The target is a Fur family transcriptional regulator from Rhodospirillales.

Target sequence: MARTRAHNPRPFKREKHDHRRCVTTALDRAAKVCAAKGARLTAIRRQVLELVWQSHRPAGAYDILAALGRKRDYVAPPTVYRALEFLRAQGLVHRIESLNAFVGCERPGEPHCGQFLICRACGRAAEMADGRIEAAVRRGLAEAGFALERPTVEALGLCPDCQPPAEAGNA

Starting binder sequence: SRKEKLYKSQLPIYEAFANGDYEKFKKILKKFKVNKEDAEDLKIMLKYRYGMNEKELKKAKELMKEVQ

This is the structural model for those sequences.
Amino acid sequence: MARTRAHNPRPFKREKHDHRRCVTTALDRAAKVCAAKGARLTAIRRQVLELVWQSHRPAGAYDILAALGRKRDYVAPPTVYRALEFLRAQGLVHRIESLNAFVGCERPGEPHCGQFLICRACGRAAEMADGRIEAAVRRGLAEAGFALERPTVEALGLCPDCQPPAEAGNA
Amino acid sequence: SRKEKLYKSQLPIYEAFANGDYEKFKKILKKFKVNKEDAEDLKIMLKYRYGMNEKELKKAKELMKEVQ
């Protein structure tokens, strides 16, 4: 049964969390995923993944290139974009289509539909995996006669840290 | 180098395509003598830097073949 790991009710990390552990965990998981698939996590691919994980804010391909380009002429632009394509193909990053930007995958190596929560105030994004949302999308689209290949949900809103405090009279 | 100059011209290349000026798009590609490898580099740059969708990329590929 999927009872123990099917649902993450708190996808946003606290702003003061130890983010270096998030990056380290992501890089270790990426090495394991690549090894299991016989894929090579080269130095440039690892560096790009690290930059995608640098914060919980989606990173654009141009921003990643600029961050690497602090050493002029060190990395050709197509090399960076190919690294992003590799990482996406391996399931290590997700592309958020509405932003043309990338986030690290919280569950590499696991099949899941992309459900992304985007905070309009701080720009952070989080991934969730809620079977109820996936089932509702699949059922609704089947009723419309749509041949769904891959669902993606992008939701714009406010993360818990950016929500206003509750009014005392509304408690 | 020629590749560096080509990469520095990616914005004018994209803008020509986005404005529908396909003759200018092809003219810039001819100026840089874009070969098959360069075309692949441009495609991935157009996809990831400028967010071109599959329909747009298919059109750009057709135009690149016309120059080659």

Every structure and every effect on binding described here is a computed prediction, and none has been measured.

Can a design carrying D38→E, E40→K and I44→E out-bind the starting binder? No, it is predicted to fall short. In the starting binder, I44 lies on helix 3 against the target's P78, Y81, R82 and E85, while E40 grazes R82 and D38 makes no lasting contact. The mutant cannot be placed on the target with confidence. A charge in place of the hydrophobic I44 is a plausible cause, though the mutations cannot be separated.

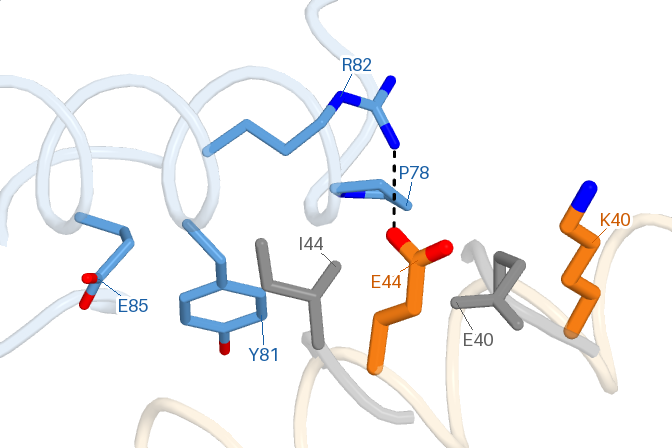
I44→E and E40→K beside target P78, Y81, R82 and E85, with old side chains in gray, new ones in orange and target residues in blue. The close-ups each come from a single predicted structure, whose polar contacts are dashed; only those that persist from model to model count as bonds in the text.

Do E4→R, R49→Q and K55→A leave the binder's affinity intact? No, predicted affinity actually increases. On helix 1, R4 reaches the target's Y74, which E4 did not. On helix 3, R49 rested against the target's Y62 and Y81; its neutral replacement hydrogen-bonds to Y81 and makes a backbone hydrogen bond with N100. The binder's K47 also gains a salt bridge to target E85, while position 55 stays out of contact. Any of these changes may contribute, and this design becomes the parent sequence for further mutations.

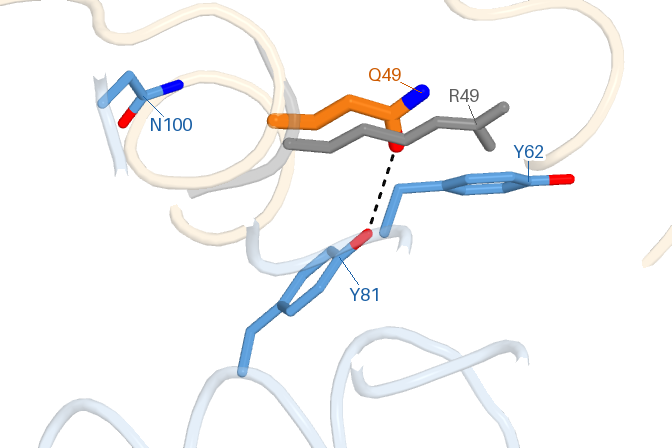
R49→Q with target Y62, Y81 and N100.

What is the net effect on binding when the parent sequence takes on Q10→V? A large predicted gain. Neither glutamine nor valine at this helix 1 position keeps in touch with the target, so the contacts do not explain it. Valine might help the binder's own helices settle together, but that is a guess. V10 is carried forward.

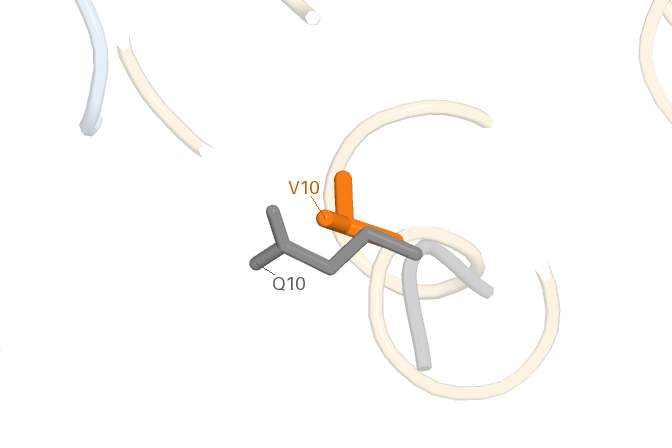
Q10→V, with no target residue near enough to draw.

Does Y48→E make this a better binder? No, a far worse one in the prediction. Y48, on helix 3, lies against the target's Y81, E85 and F102, with a hydrogen bond to E85 and a backbone hydrogen bond to N100. Glutamate keeps the Y81 contact and finds a salt bridge to target R95, but it gives up the rest and brings a negative charge close to E85. The new ion pair seems a poor trade for the lost nonpolar surface.

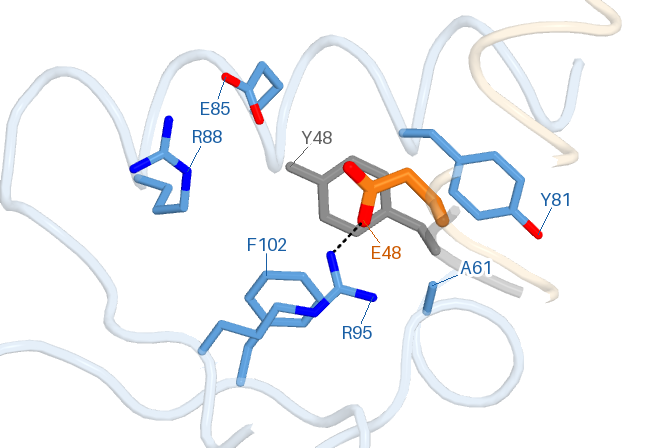
Y48→E among target A61, Y81, E85, R88, R95 and F102.

Does the design with F32→Y, Y50→K and M64→I bind the target more tightly than the parent sequence? No, predicted binding is much weaker. Y50 only brushed the target's N100, whereas K50 rests against it and hydrogen-bonds to the backbone of S98. The binder's Y48 also picks up target R95, but Q49 loses its hold on Y62 and Y81, hydrogen bond included. That loss may outweigh the additions, although positions 32 and 64, away from the target, could also affect the fold.

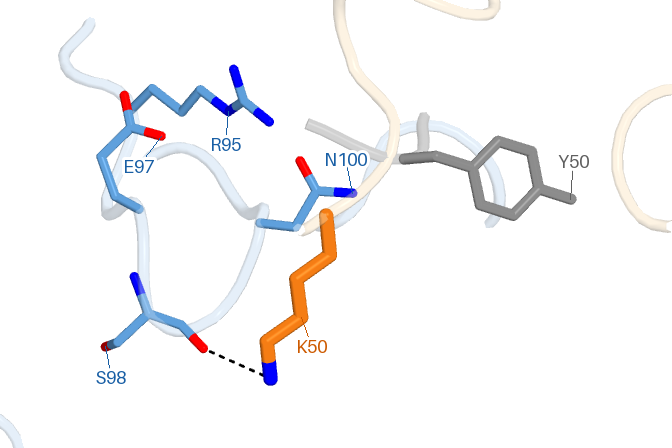
Y50→K near target R95, E97, S98 and N100, with the old binder laid onto the new pose.

Is binding expected to be stronger or weaker with L11→D, A18→K and F25→M? Stronger. These positions on helices 1 and 2 have no regular contact with the target, before or after. The differences appear on helix 3, where I44 lies against target E85 and Y48 now reaches L84. This suggests an indirect adjustment in how the helix sits, with no single mutation to credit. All three join the parent sequence.

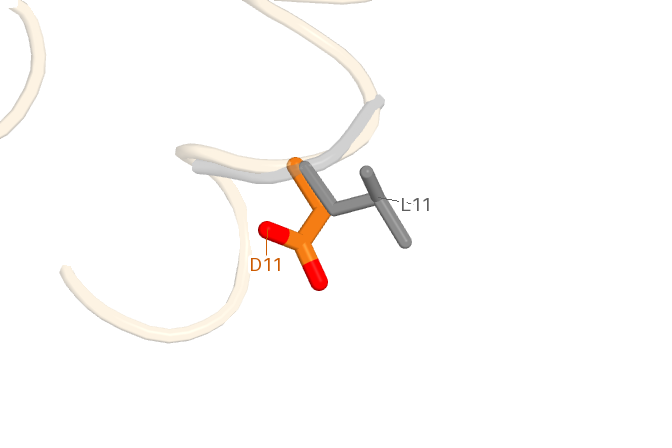
L11→D, with no target residue within drawing range.

Can the R4→I, D41→L and K47→R design out-bind the parent sequence? No, it is predicted to fall far short. In the parent sequence, R4 meets the target's Y74, D41 sits against P78 and forms a salt bridge with R82, and K47 pairs with E85. No reliable complex emerges for the mutant. Leucine cannot replace the aspartate's pairing with R82, which makes D41→L a suspect, but the other mutations could share the blame.

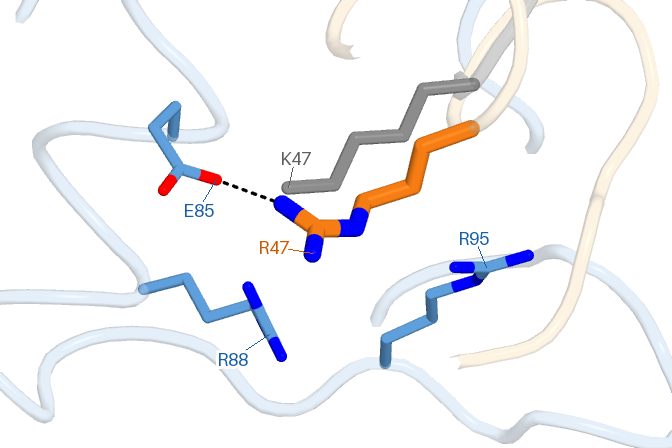
K47→R beside target E85, R88 and R95.

Does Y48→R leave affinity intact? No, predicted affinity drops steeply. In the current parent sequence, Y48 nestles among the target's Y81, L84, E85, R88 and F102, hydrogen-bonding to E85 and R88. With arginine there, the binder's position becomes uncertain. Although arginine might pair with E85, it would bring positive charge to a partly hydrophobic site bordered by R88 and R95. Neither sign of charge appears welcome here.

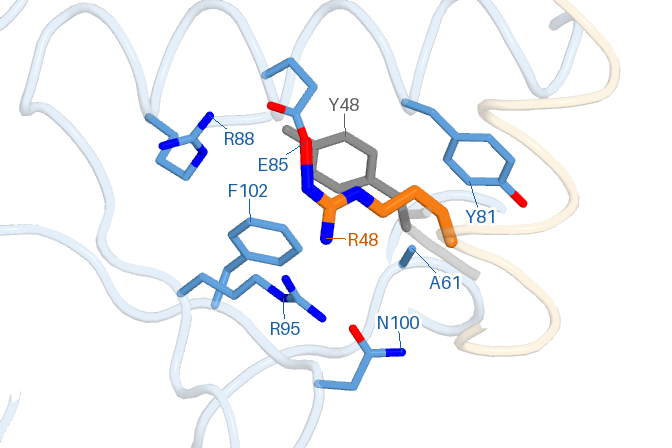
Y48→R among target A61, Y81, E85, R88, R95, N100 and F102.

What do E40→I, I44→L and Y48→F together do to binding? They bring a large predicted loss. F48 keeps most of the tyrosine's nonpolar contacts and adds target A61, but it no longer meets R88 and has no hydroxyl for side-chain hydrogen bonds. L44 holds only R82, letting go of P78, Y81 and E85, and I40 loses the glutamate's faint touch on R82. Even conservative swaps can remove much of an interface, though this design cannot say which costs most.

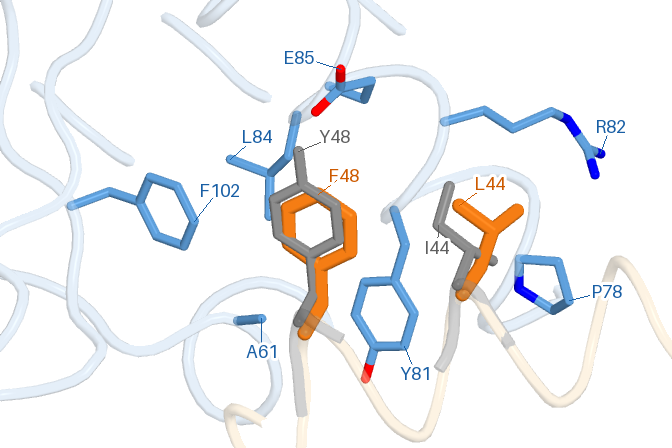
Y48→F and I44→L with target A61, P78, Y81, R82, L84, E85 and F102.

Do M45→S, Y48→N and Y50→N improve the binder? No, the prediction is for a far worse one. M45 covers the target's P77, P78 and Y81 from helix 3, Y48 fills the neighboring site, and Y50 just skims N100. With small polar residues at all three positions, no dependable binding arrangement is found. Serine and asparagine probably offer too little nonpolar surface for this patch of rings.

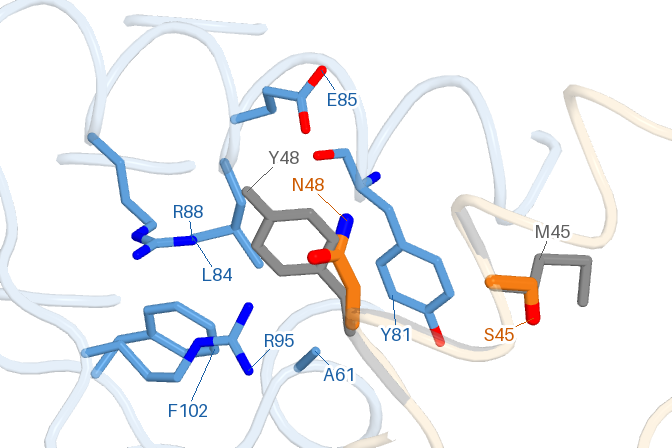
Y48→N and M45→S near target Y81, L84, E85 and F102, with the mutant laid onto the earlier design's pose.

Is the E40→D, Q49→R and Y50→L design modelled to bind more tightly than the parent sequence? No, much more weakly. Positions 40 and 50 remain marginal contacts with the target's R82 and N100. The restored R49 lies against Y62 and Y81 as glutamine did, but lacks the hydrogen bond to Y81. This agrees with the earlier gain when Q49 arrived, although both comparisons involve other mutations.

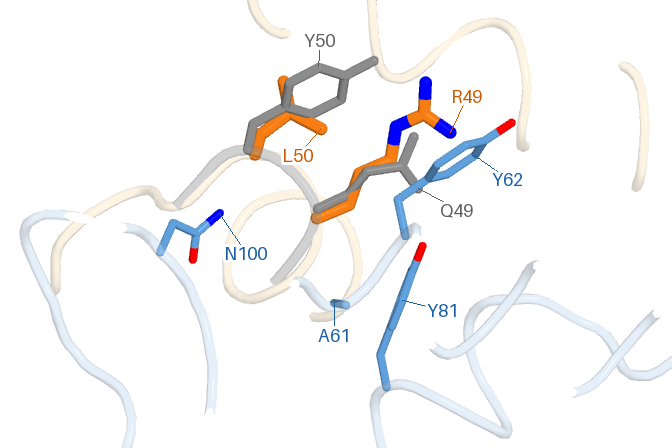
Q49→R and Y50→L with target A61, Y62, Y81 and N100.

Stronger or weaker: which word fits predicted binding after Y7→K? Weaker, by a wide margin. From helix 1, Y7 rests against the target's P77 and P78, and with lysine the complex can no longer be modelled confidently. Aromatic rings stack well on proline, and a flexible, charged chain is presumably a poor substitute. Since this mutation stands alone, it points directly to the importance of position 7.

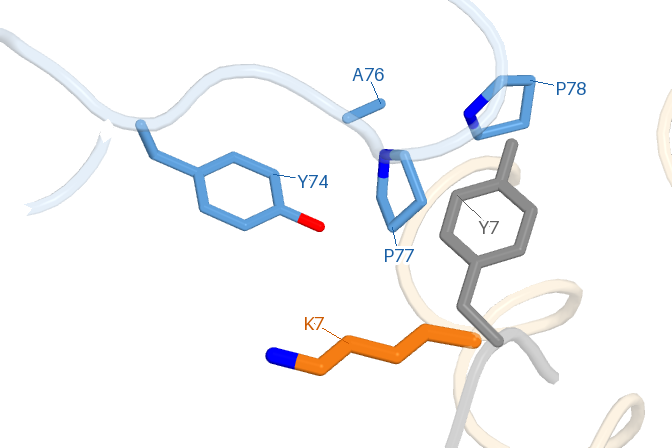
Y7→K beside target Y74, A76, P77 and P78.

Can the K47→Y design out-bind the parent sequence? No, the prediction is about a tie. K47 forms a salt bridge with the target's E85 but also sits near the like-charged R88. Tyrosine gives up both, instead hydrogen-bonding to R88 and R95 and leaning on R95, while the binder's Y48 loses its hydrogen bond to E85. The gains and losses appear to cancel, and K47 stays.

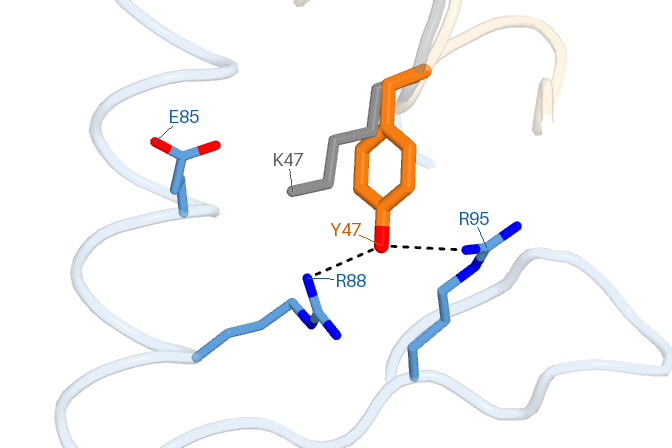
K47→Y with target E85, R88 and R95.

Does affinity survive D41→Q, I44→W and M45→Q intact? No, it is predicted to drop sharply. These helix 3 residues together cover the target's P77, P78, Y81, R82 and E85, and the mutant has no trustworthy placement. It removes the charge that pairs with R82, puts a bulky ring at 44 and makes 45 polar. Any of these could spoil the fit.

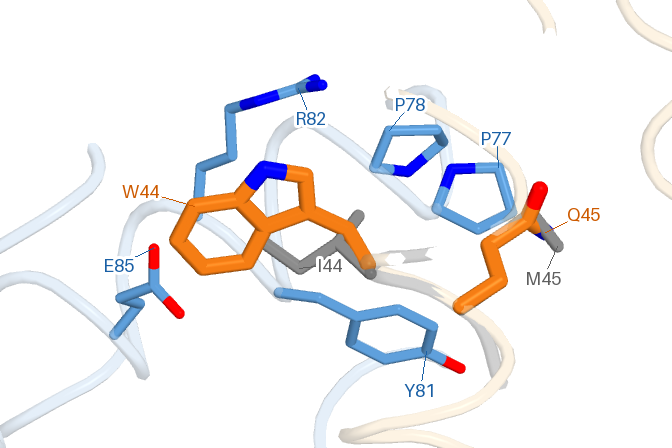
I44→W and M45→Q near target P77, P78, Y81, R82 and E85, with the mutant laid onto the earlier design's pose.

What is the net effect of Y48→M on binding? Essentially none is predicted. Methionine keeps contact with the target's Y81, L84, E85 and F102, without the tyrosine's hydrogen bonds or its reach to R88. The binder's E40 gains a backbone hydrogen bond with target R82. Position 48 therefore seems to need a sizeable uncharged side chain more than a ring or a hydroxyl, so the missing hydroxyl alone may not explain the earlier F48 design. The parent sequence keeps Y48.

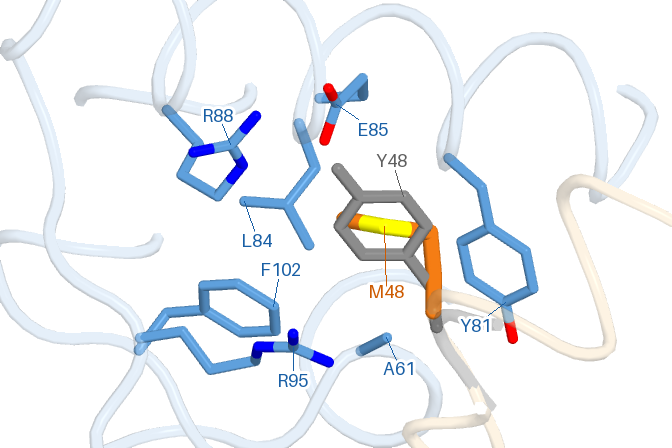
Y48→M among target Y81, L84, E85, R88 and F102.

Do R4→E, I44→L and A55→V make a better binder? No, a much worse one is predicted. E4 only grazes the target's Y74, and L44 keeps Y81 and R82 but loses P78 and E85. Position 55 remains out of contact, and new links from the binder's K47 and Y48 to target R95 do not rescue the design. Both designs containing L44 lose contact with P78, hinting that isoleucine's shape matters, though the swap is never tested alone.

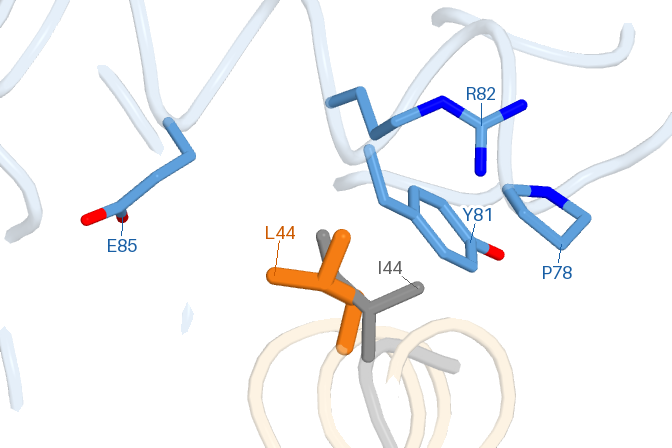
I44→L with target P78, Y81, R82 and E85.

Does the M45→W design hold the target more tightly than the parent sequence? No, computed binding is far weaker. Tryptophan touches the target's P77, P78 and Y81 just as methionine does, but the binder's Y48 loses contact with L84. The contacts explain little of so large a drop; perhaps the bulky ring keeps helix 3 from seating closely.

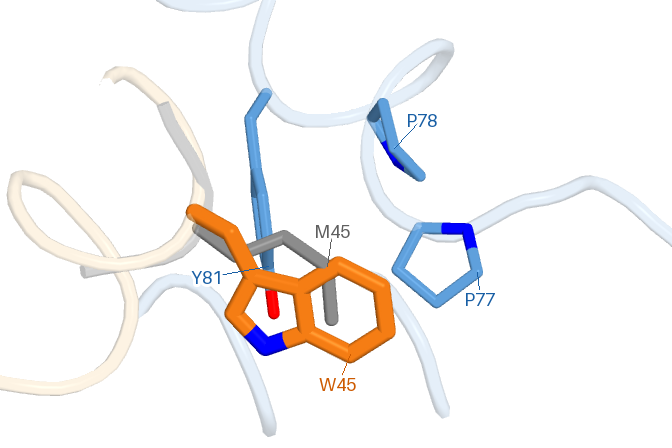
M45→W against target P77, P78 and Y81.

Is predicted binding stronger or weaker with M45→I? Neither; it is about equal. Isoleucine meets the same target residues, P77, P78 and Y81. Set beside tryptophan, this suggests that the site accepts a hydrophobic side chain of roughly methionine's size. M45 is retained.

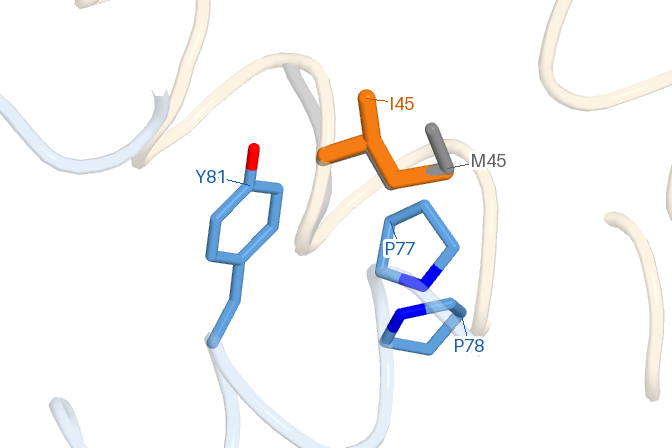
M45→I against target P77, P78 and Y81.

The best design overall carries E4→R, Q10→V, L11→D, A18→K, F25→M, R49→Q and K55→A. It is predicted to bind far better than the starting binder, with a confidently modelled interface.

Final binder sequence: SRKRKLYKSVDPIYEAFKNGDYEKMKKILKKFKVNKEDAEDLKIMLKYQYGMNEAELKKAKELMKEVQ

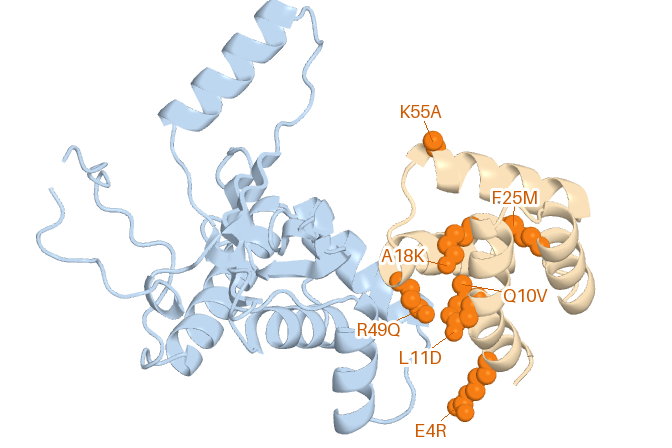
The whole final complex, with the target in pale blue, the binder in pale orange and side chains that differ from the start as orange spheres.

The predictions favor a binder that covers the target's P77, P78 and Y81 and the adjoining L84 and F102 with well-fitted, largely nonpolar side chains. That means tyrosine at binder position 7, methionine or isoleucine at 45, and tyrosine or methionine at 48. Isoleucine at 44 also looks worth keeping, though it was only changed alongside other residues.

Around this core, the favored design has D41 paired with target R82, Q49 hydrogen-bonded to Y81 and R4 against Y74, each supported only by combined mutations. Position 47 accepts either lysine facing E85 or tyrosine facing R88 and R95. Residues outside the interface also count, most clearly V10, for reasons the contacts do not reveal.

The predictions argue against lysine at 7, either charge at 48, tryptophan at 45, and combinations that make the hydrophobic core polar. New contacts near target R95 or S98 do not appear to repay a weakened hold on the patch around Y81.